Scientist: The target is a helix-hairpin-helix domain-containing protein from Deinococcus: MPGRTMTRPGMPMMKLAVNIAPETQIAAVPGVGPKLAAAVVHARPFRNSADLIRRVKGIGPKNYVKLGLDRVFTS

The starting antibody Fv, numbered sequentially along each chain, is: VH: QVQLVQSGAEVKKPGASVKVSCKASGYTNNNYWIHWVRQAPGQGLEWMGETNMGKDMTTYNEKFKGKATMTRDTSTSTAYMELSSLRSEDTAVYYCTILGGFPLYSSYWGQGTLVTVSS VL: DIVMTQTPLSLSVTPGQPASISCRSSQSLVDPDGNNLLEWYLQKPGQSPKLLIYKASERASGVPDRFSGSGSGTDFTLKISRVEAEDVGVYYCFQNQYLPLTFGQGTKLEIK

In silico complex, binder last:
Amino acid sequence: MPGRTMTRPGMPMMKLAVNIAPETQIAAVPGVGPKLAAAVVHARPFRNSADLIRRVKGIGPKNYVKLGLDRVFTS
Amino acid sequence: QVQLVQSGAEVKKPGASVKVSCKASGYTNNNYWIHWVRQAPGQGLEWMGETNMGKDMTTYNEKFKGKATMTRDTSTSTAYMELSSLRSEDTAVYYCTILGGFPLYSSYWGQGTLVTVSS
Amino acid sequence: DIVMTQTPLSLSVTPGQPASISCRSSQSLVDPDGNNLLEWYLQKPGQSPKLLIYKASERASGVPDRFSGSGSGTDFTLKISRVEAEDVGVYYCFQNQYLPLTFGQGTKLEIK
């Protein structure tokens, strides 16, 4: 199931295709930033969030949810 | 379409090494992961590790650290797995595979390479 | 390591009859996105394994709709609604939530 949508009234929720999205878009996700975004791009493609968490230093199961990545990323 | 073609069967004596190759075709880039899976005679499947074809990233099943070395040659789209210090219990069919998911949402498996270790 | 336990270890089925295979994991396979990271593979005699089901219930490309997967958390089931002769082989469940990735011990399906 996709994560919950956090949107302003009248704006559609758009998920990022993590395996192909530009690094700059990944870095723009609140709490991610340029260092984590570079690590994400380096470790892709991911089959699922477990691949991402296993391969990306700085993203674990708890902060993946805390940063809302379950609602922002799709693969 | 994606194909994985592995090197042929090998017969080795205990203590020797073997290097199994896995040539991938049908991809337009090198951004995918090759997994290695073994199957001892009459037994089930066991995951050994994975390596990225274009980046220096490899993850081993801890059980096979020191036994297996996974490498690749990006220019030929070929993954390699070297097994060292072979023992009779290393006798198995070794598969390379691209497990399902992005980008293809299907799995692709090599035909398998039988490695026989006998004295 | 996550232990994947399949039951039964073998079954013999009359063509046209249903078959059901169970897989239990020693830990929950739910990932942080809420997906069940459980796959089913079929290895036909003399062949490499082929993916049947991913995310517990999604059929892989080209898999007939007589194959269905269900379950969540730790308990999963593969069902074949009408077994055909080409379905013979060994069925493996596989978890990709935790390293090392692990397979079940296999279930051999035969035709009587």
């Amino acid at each position: 199931m996709p994560g919950r949508t956090m949107t302003r009234p009248g704006m559609p929720m758009m998920k990022l295709a993590v395996n192909i999205a530009p690094e700059t878009q990944i870095a723009a996700v609140p709490g991610v930033g340029p260092k984590l975004a570079a690590a994400v791009v380096h470790a892709r493609p991911f089959r699922n969030s477990a691949d991402l968490i296993r391969r990306v230093k700085g993203i674990g199961p708890k902060n993946y949810v805390k940063l809302g990545l379950d609602r922002v990323f799709t693969s | 379409q994606v194909q994985l073609v592995q090197s042929g069967a090998e017969v080795k004596k205990p203590g020797a090494s073997v290097k199994v190759s896995c040539k991938a075709s049908g991809y337009t880039n090198n951004n995918y992961w090759i997994h290695w899976v073994r199957q001892a005679p009459g037994q089930g499947l066991e995951w050994m590790g994975e390596t990225n074809m274009g980046k220096d990233m490899t993850t081993y099943n801890e059980k096979f650290k020191g036994k297996a070395t996974m490498t690749r040659d990006t220019s030929t789209s070929t993954a390699y797995m070297e097994l060292s210090s072979l023992r009779s219990e290393d006798t198995a069919v070794y598969y390379c595979t691209i497990l399902g998911g992005f980008p293809l949402y299907s799995s692709y498996w090599g035909q398998g390479t039988l490695v026989t270790v006998s004295s | 390591d996550i232990v994947m336990t399949q039951t039964p270890l073998s079954l013999s089925v009359t063509p046209g009859q249903p078959a059901s295979i169970s897989c239990r994991s020693s830990q929950s396979l739910v990932d942080p996105d809420g997906n069940n990271l459980l796959e089913w593979y079929l290895q036909k005699p003399g062949q490499s394994p082929k993916l049947l089901i991913y995310k517990a219930s999604e059929r892989a490309s080209g898999v007939p709709d007589r194959f269905s997967g269900s379950g969540s958390g730790t308990d999963f089931t593969l069902k074949i609604s009408r077994v055909e002769a080409e379905d013979v082989g060994v069925y493996y469940c596989f978890q990709n939530q935790y390293l090392p990735l692990t397979f079940g011990q296999g279930t051999k399906l035969e035709i009587k």

All structures and binding outcomes here are computational predictions, and none has been measured.

What happens with light-chain D31R and P32K? In CDR-L1, D31 hydrogen-bonds to the target's S49, while P32 rests against its I53, P61 and Y64.

Colleague: Predicted affinity is far lower, and the variant has no reliable placement. Long, positive side chains probably suit neither the S49 bond nor that hydrophobic patch, though their effects can't be separated.

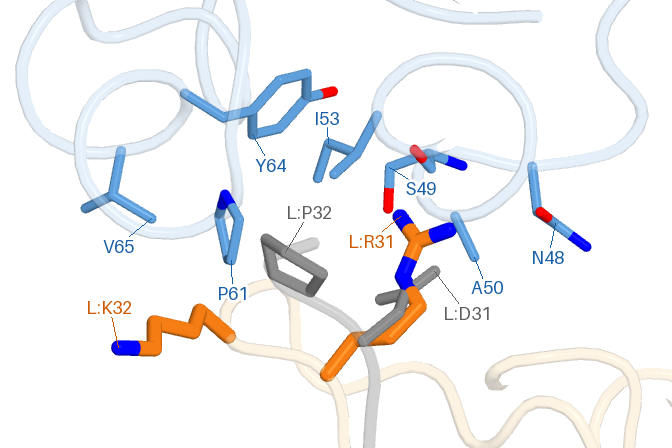
Light-chain D31R and P32K overlaid on the parent's pose near target S49, I53, P61 and Y64, with old side chains gray, new ones orange and target residues blue. These views use one predicted model apiece and draw its polar contacts as dashes; the description keeps to bonds found in a majority of the models.

Scientist: How about heavy-chain W33V with light-chain D33M? W33, in CDR-H1, lies against target P45 and R55 and hydrogen-bonds to the P45 backbone. D33 touches and hydrogen-bonds to target Y64.

Colleague: The predicted effect is strongly negative, leaving the binding geometry uncertain. Neither new side chain can replace the old hydrogen bonds, so either swap could be responsible.

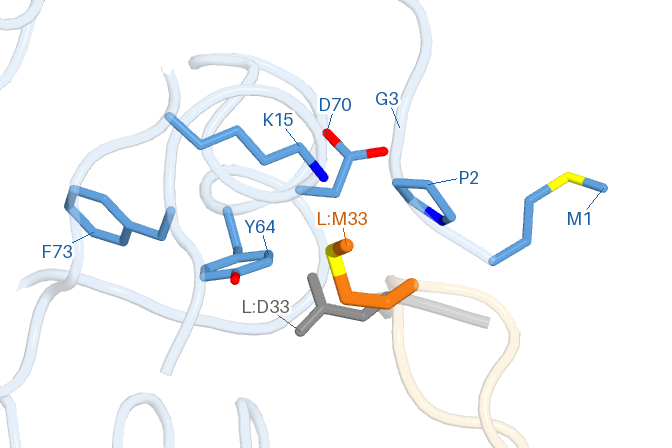
Light-chain D33M overlaid on the parent's pose near target Y64, D70 and F73.

Scientist: And heavy-chain N31G with light-chain D33F? N31 only grazes target R44 and P45, and D33 has its bond to Y64.

Colleague: Predicted affinity is again much lower, with no dependable pose. Both variants that make light-chain D33 hydrophobic fare badly, hinting that Y64 prefers a polar partner, but each includes another swap.

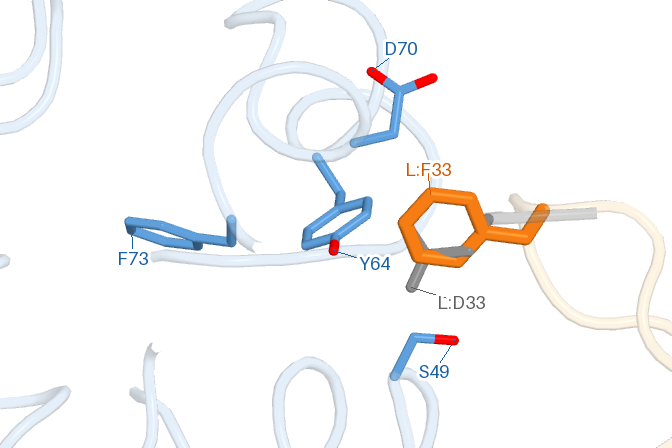
Light-chain D33F with target S49, Y64, D70 and F73.

Scientist: What about heavy-chain Y32V? The tyrosine just brushes target P45.

Colleague: Predicted affinity is essentially unchanged, so the parent stays. Valine brushes P45 too, while heavy-chain N31 settles against P45 and light-chain E39 gains a salt bridge to target R47. The ring appears to contribute little.

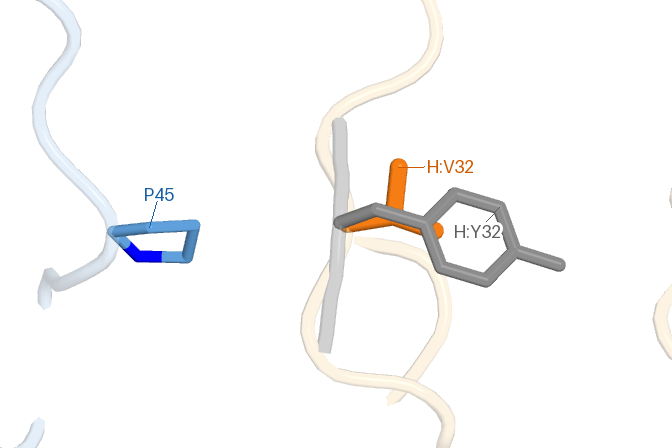
Heavy-chain Y32V beside target P45.

Scientist: Suppose heavy-chain W33R comes with heavy-chain F102G. W33 contacts target P45 and R55, while F102, in CDR-H3, hardly reaches target N19.

Colleague: The predicted effect is negative, and the pose is unresolved. Glycine might loosen the loop, or arginine might be uncomfortable near R55, but this pair can't tell us which.

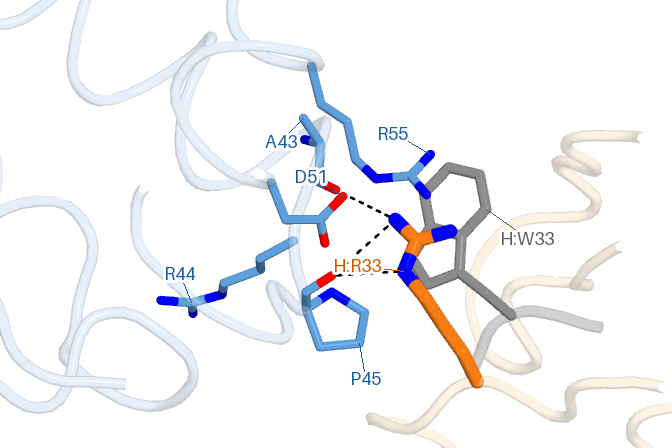
Heavy-chain W33R with target A43, P45, D51 and R55.

Scientist: What do light-chain P32S and N35W do? P32 sits against target I53, P61 and Y64, and N35 has no consistent contact.

Colleague: They give far lower predicted affinity and no trustworthy pose. As with P32K, losing proline may cost hydrophobic contact and loop rigidity, although the bulky tryptophan could also interfere.

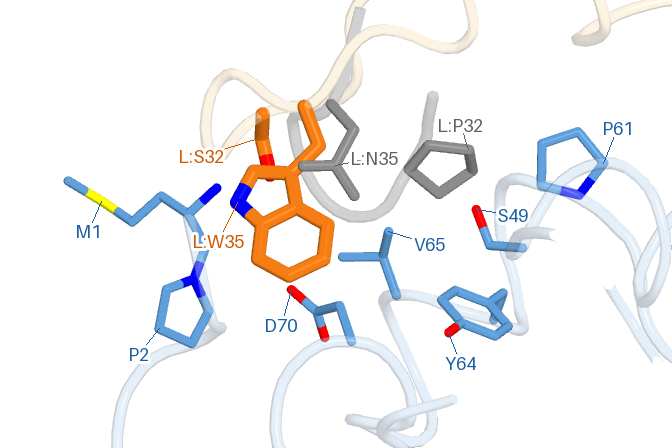
Light-chain P32S and N35W overlaid on the parent's pose near target S49, P61 and Y64.

Scientist: And heavy-chain F102N alone, replacing the ring that skims target N19?

Colleague: Predicted affinity is higher, making this the new parent. N102 hydrogen-bonds to the target's R47 backbone. Heavy-chain Y105 gains a bond to N19 and contact with P45, and heavy-chain W33 reaches A43, though light-chain Q97 loses its backbone bond to R54. A smaller residue probably lets CDR-H3 fit the target's loops better.

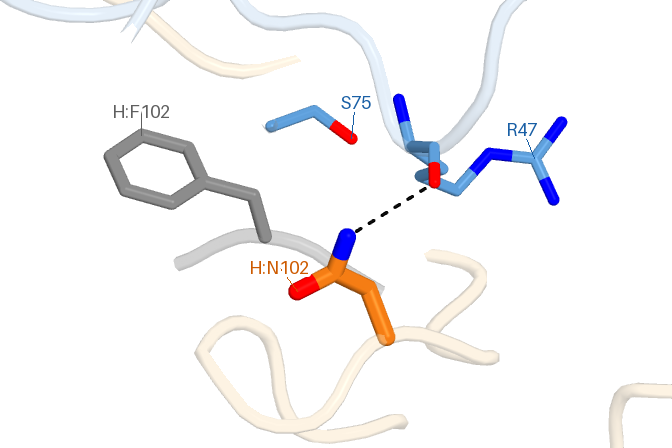
Heavy-chain F102N near target R47 and S75, with the old binder overlaid on the new pose.

Scientist: From there, what about heavy-chain W33L with light-chain L101T? W33 covers target A43, P45 and R55 and bonds to the P45 backbone. L101, in CDR-L3, grazes target R47 and R54.

Colleague: The predicted effect is large and negative, with no clear placement. Leucine, like valine, can't donate a side-chain hydrogen bond to P45. That may matter, as may the smaller, more polar threonine.

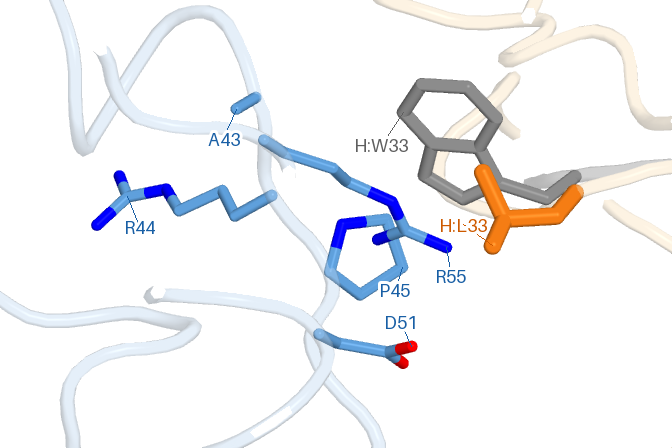
Heavy-chain W33L overlaid on the parent's pose near target A43, P45 and R55.

Scientist: How do heavy-chain L99F and light-chain L101K fare? L99, in CDR-H3, leans on target R47, and L101 lightly touches R47 and R54.

Colleague: Predicted affinity is much lower, and the pose is undetermined. Lysine would bring positive charge close to those arginines, and phenylalanine could crowd R47. Either is a plausible cause.

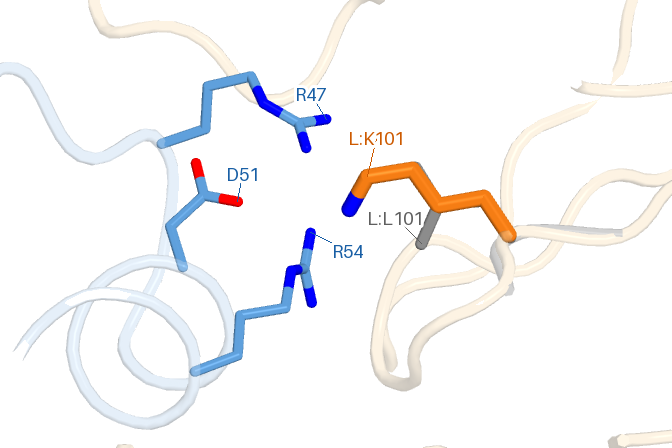
Light-chain L101K overlaid on the parent's pose near target R47, D51 and R54.

Scientist: Take heavy-chain W33R with light-chain N96D. W33 contacts target A43, P45 and R55. N96, in CDR-L3, hydrogen-bonds to target N48 and, through its backbone, to R54.

Colleague: The predicted effect is positive, and both swaps enter the parent. D96 keeps those bonds, lies against R47 and adds salt bridges to R47 and R54. R33 bonds to the A43 and P45 backbones and rests against R55 despite their like charges. Light-chain Q97 regains its R54 bond and heavy-chain N31 meets P45, while heavy-chain M57 and Y105 lose contact with A43 and P45, respectively.

Scientist: How does that square with the earlier W33R variant?

Colleague: Arginine is evidently acceptable in this setting, so the earlier loss may reflect F102G or the missing aspartate. An acid between target arginines is an appealing explanation for the gain, but neither swap appears alone.

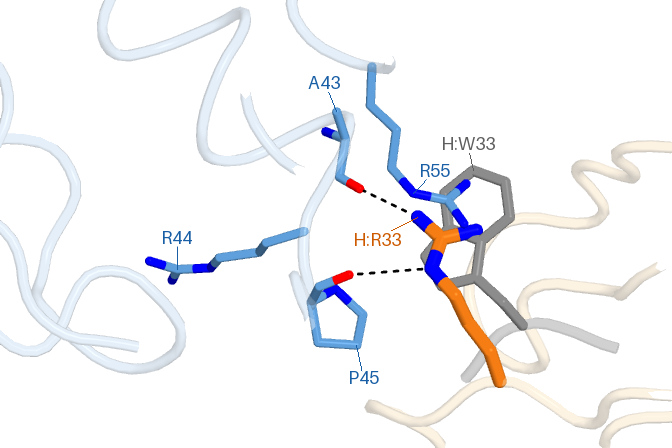
Heavy-chain W33R with target A43, R44, P45 and R55.

Scientist: What about heavy-chain N102P with light-chain L101F? In this parent, N102 only brushes target R47 and S75, and L101 brushes R54.

Colleague: Predicted affinity is higher, so both carry forward. P102 nestles against R47 and S75, F101 lies against R54, and light-chain P32 and D33 gain contact with target S49. Proline may steady CDR-H3 while the aromatic ring covers more of the arginine, though this pair doesn't show which matters.

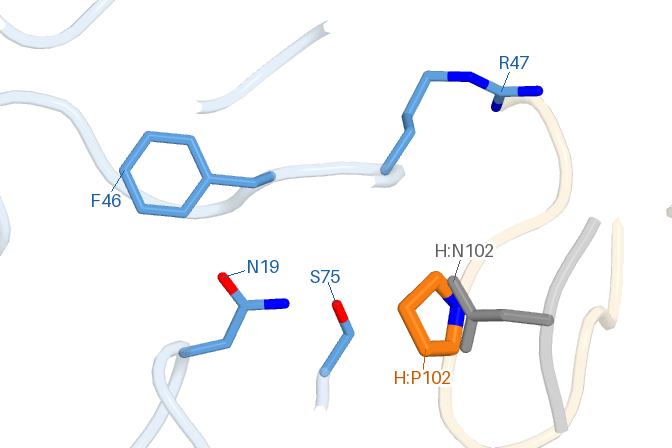
Heavy-chain N102P with target N19, F46, R47 and S75.

Scientist: And heavy-chain G101Q? That CDR-H3 glycine makes only a glancing contact with target R47.

Colleague: The predicted effect is neutral, and the parent stands. Glutamine reaches P45 and R47, and heavy-chain N31 bonds to the target's N19 backbone. There seems to be room here, but filling it brings no clear benefit.

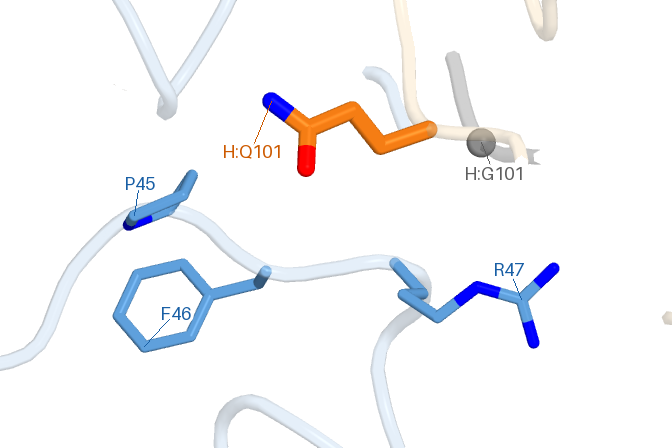
Heavy-chain G101Q with target P45, F46 and R47.

Scientist: What does heavy-chain N52H do? N52, in CDR-H2, skims target R44 and P45.

Colleague: Its predicted effect is positive, and it joins the parent. Histidine still only skims those residues. Nearby, heavy-chain K55 trades close contact with target H42 for a bond to its backbone, and heavy-chain M57 regains A43. The loop may sit better, but the contacts don't clearly explain the gain.

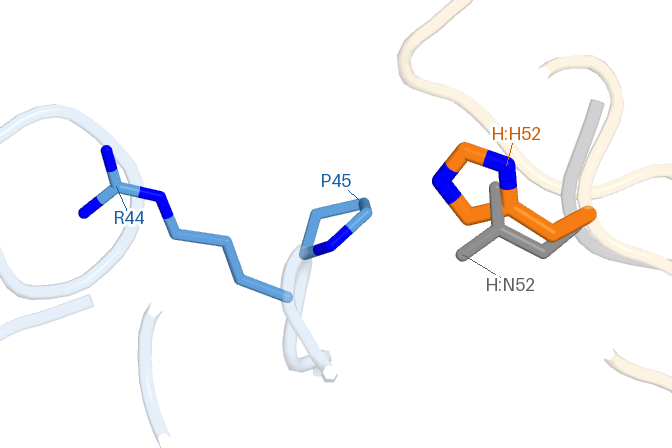
Heavy-chain N52H beside target R44 and P45.

Scientist: Suppose we reverse a swap with light-chain F101L. The ring currently rests against target R47 and R54.

Colleague: Predicted affinity is about the same, so the parent keeps phenylalanine. Leucine only grazes R54, and heavy-chain H52 gains a bond to the target's R44 backbone. The ring looks dispensable, suggesting that heavy-chain N102P supplied most of that pair's gain.

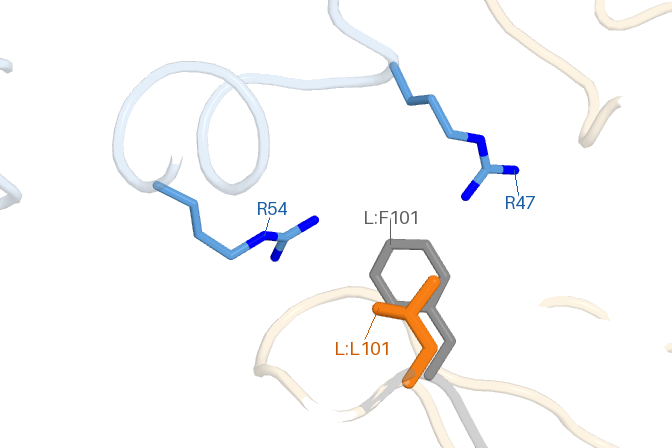
Light-chain F101L with target R47 and R54.

Scientist: How about heavy-chain E50G? The CDR-H2 glutamate forms a salt bridge with target R55.

Colleague: Predicted affinity is far lower, with no reliable pose, and this swap acts alone. The salt bridge is probably an anchor. E50 may also offset the repulsion between heavy-chain R33 and target R55.

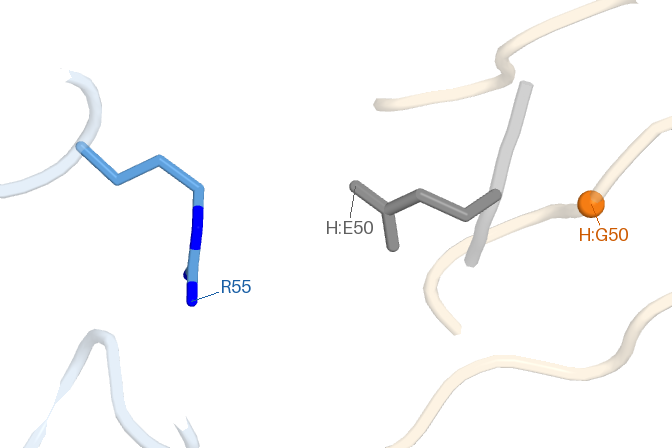
Heavy-chain E50G beside target R55.

Scientist: And heavy-chain M57R with light-chain Q97M? M57 lies against target H42 and A43, while Q97 bonds through its backbone to R54.

Colleague: There is no appreciable predicted effect, and neither is kept. R57 hardly reaches H42, and heavy-chain K55 loses a bond to the target's V41 backbone. M97 retains the R54 bond, which needs no particular side chain, and adds contact with A50. Small gains and losses may cancel.

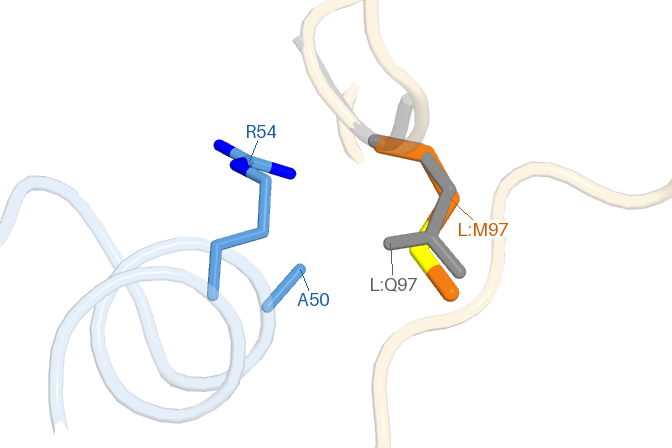
Light-chain Q97M with target A50 and R54.

Scientist: What about heavy-chain G100A and S106I, both in CDR-H3? The G100 backbone bonds to target R47, and S106 has no lasting contact.

Colleague: Predicted affinity holds level, and the parent is retained. Alanine keeps the backbone bond and isoleucine stays clear of the target, which probably explains the tolerance. Heavy-chain M57 loses contact with H42, and light-chain F101 with R47.

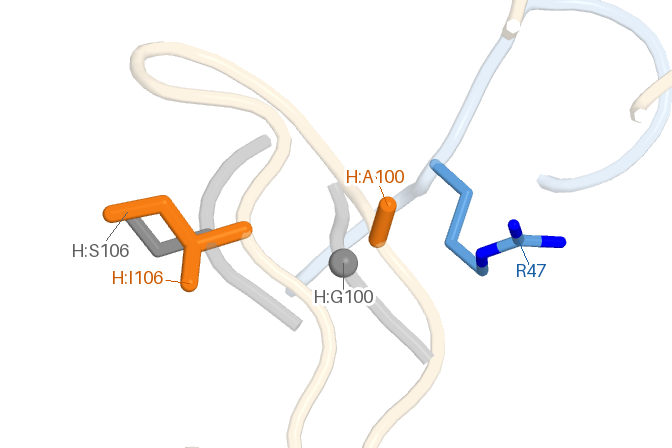
Heavy-chain G100A and S106I with target R47.

Scientist: And heavy-chain G100A with G101Q? G100 has that R47 bond, while G101 makes no regular contact in this parent.

Colleague: The predicted effect is neutral, leaving the parent in place. A100 keeps the bond, Q101 meets target P45 and R47, and heavy-chain H52 and P102 gain backbone bonds with R44 and N19, respectively. Heavy-chain K55 loses V41, heavy-chain M57 loses A43 and light-chain F101 loses R47. Contacts seem to shift without a net improvement.

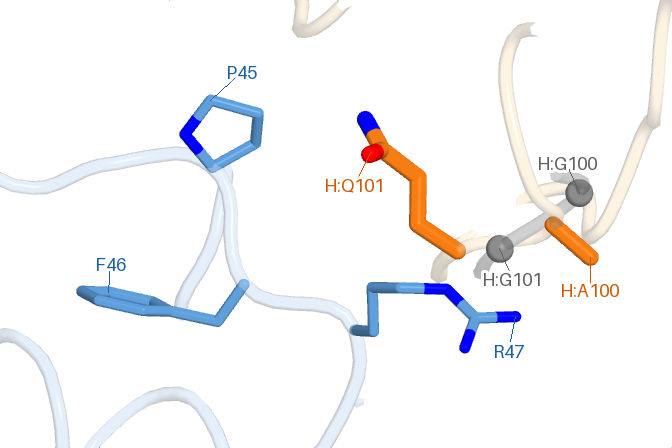
Heavy-chain G100A and G101Q with target P45, F46 and R47.

Scientist: Which design comes out best overall?

Colleague: The one carrying heavy-chain W33R, N52H and F102P with light-chain N96D and L101F. Its predicted affinity is far higher than the starting design's, and its interface is modelled with confidence: VH: QVQLVQSGAEVKKPGASVKVSCKASGYTNNNYRIHWVRQAPGQGLEWMGETHMGKDMTTYNEKFKGKATMTRDTSTSTAYMELSSLRSEDTAVYYCTILGGPPLYSSYWGQGTLVTVSS VL: DIVMTQTPLSLSVTPGQPASISCRSSQSLVDPDGNNLLEWYLQKPGQSPKLLIYKASERASGVPDRFSGSGSGTDFTLKISRVEAEDVGVYYCFQDQYLPFTFGQGTKLEIK

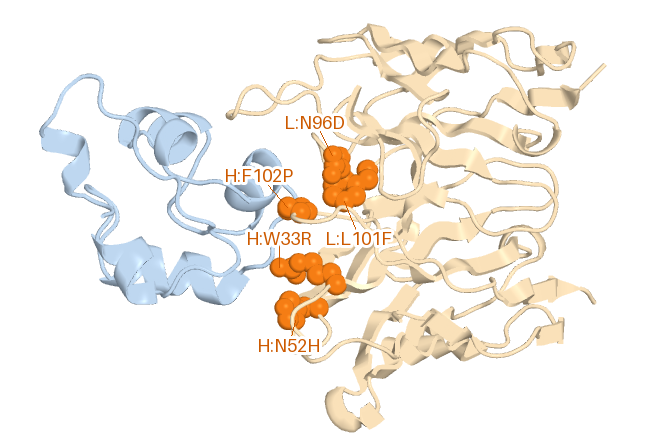
The whole final complex, with the target pale blue, the binder pale orange and side chains that differ from the start shown as orange spheres.

Scientist: So what does this target want from a binder?

Colleague: The predictions favor acids facing its arginines: heavy-chain E50 at R55, and light-chain E39 and D96 at R47, with D96 also bonding to N48 and R54. Only E50 is tested alone. They also favor a hydrogen-bond donor, arginine or tryptophan, at heavy-chain 33 for the P45 backbone, and a compact residue, particularly proline, at heavy-chain 102. Histidine at heavy-chain 52 is preferred to asparagine for unclear reasons.

Around target R47 and R54, the favored designs keep leucine at heavy-chain 99, leucine or phenylalanine at light-chain 101, and backbone bonds from heavy-chain 100 and light-chain 97, whose side chains tolerate some change. Light-chain D31, P32 and D33 provide polar partners and a snug ring for target S49, I53 and Y64.

The predictions argue most directly against removing heavy-chain E50. On the weaker evidence of paired swaps, they also disfavor valine or leucine at heavy-chain 33, positive charge at light-chain 31, 32 or 101, loss of light-chain P32, and hydrophobic replacements for light-chain D33.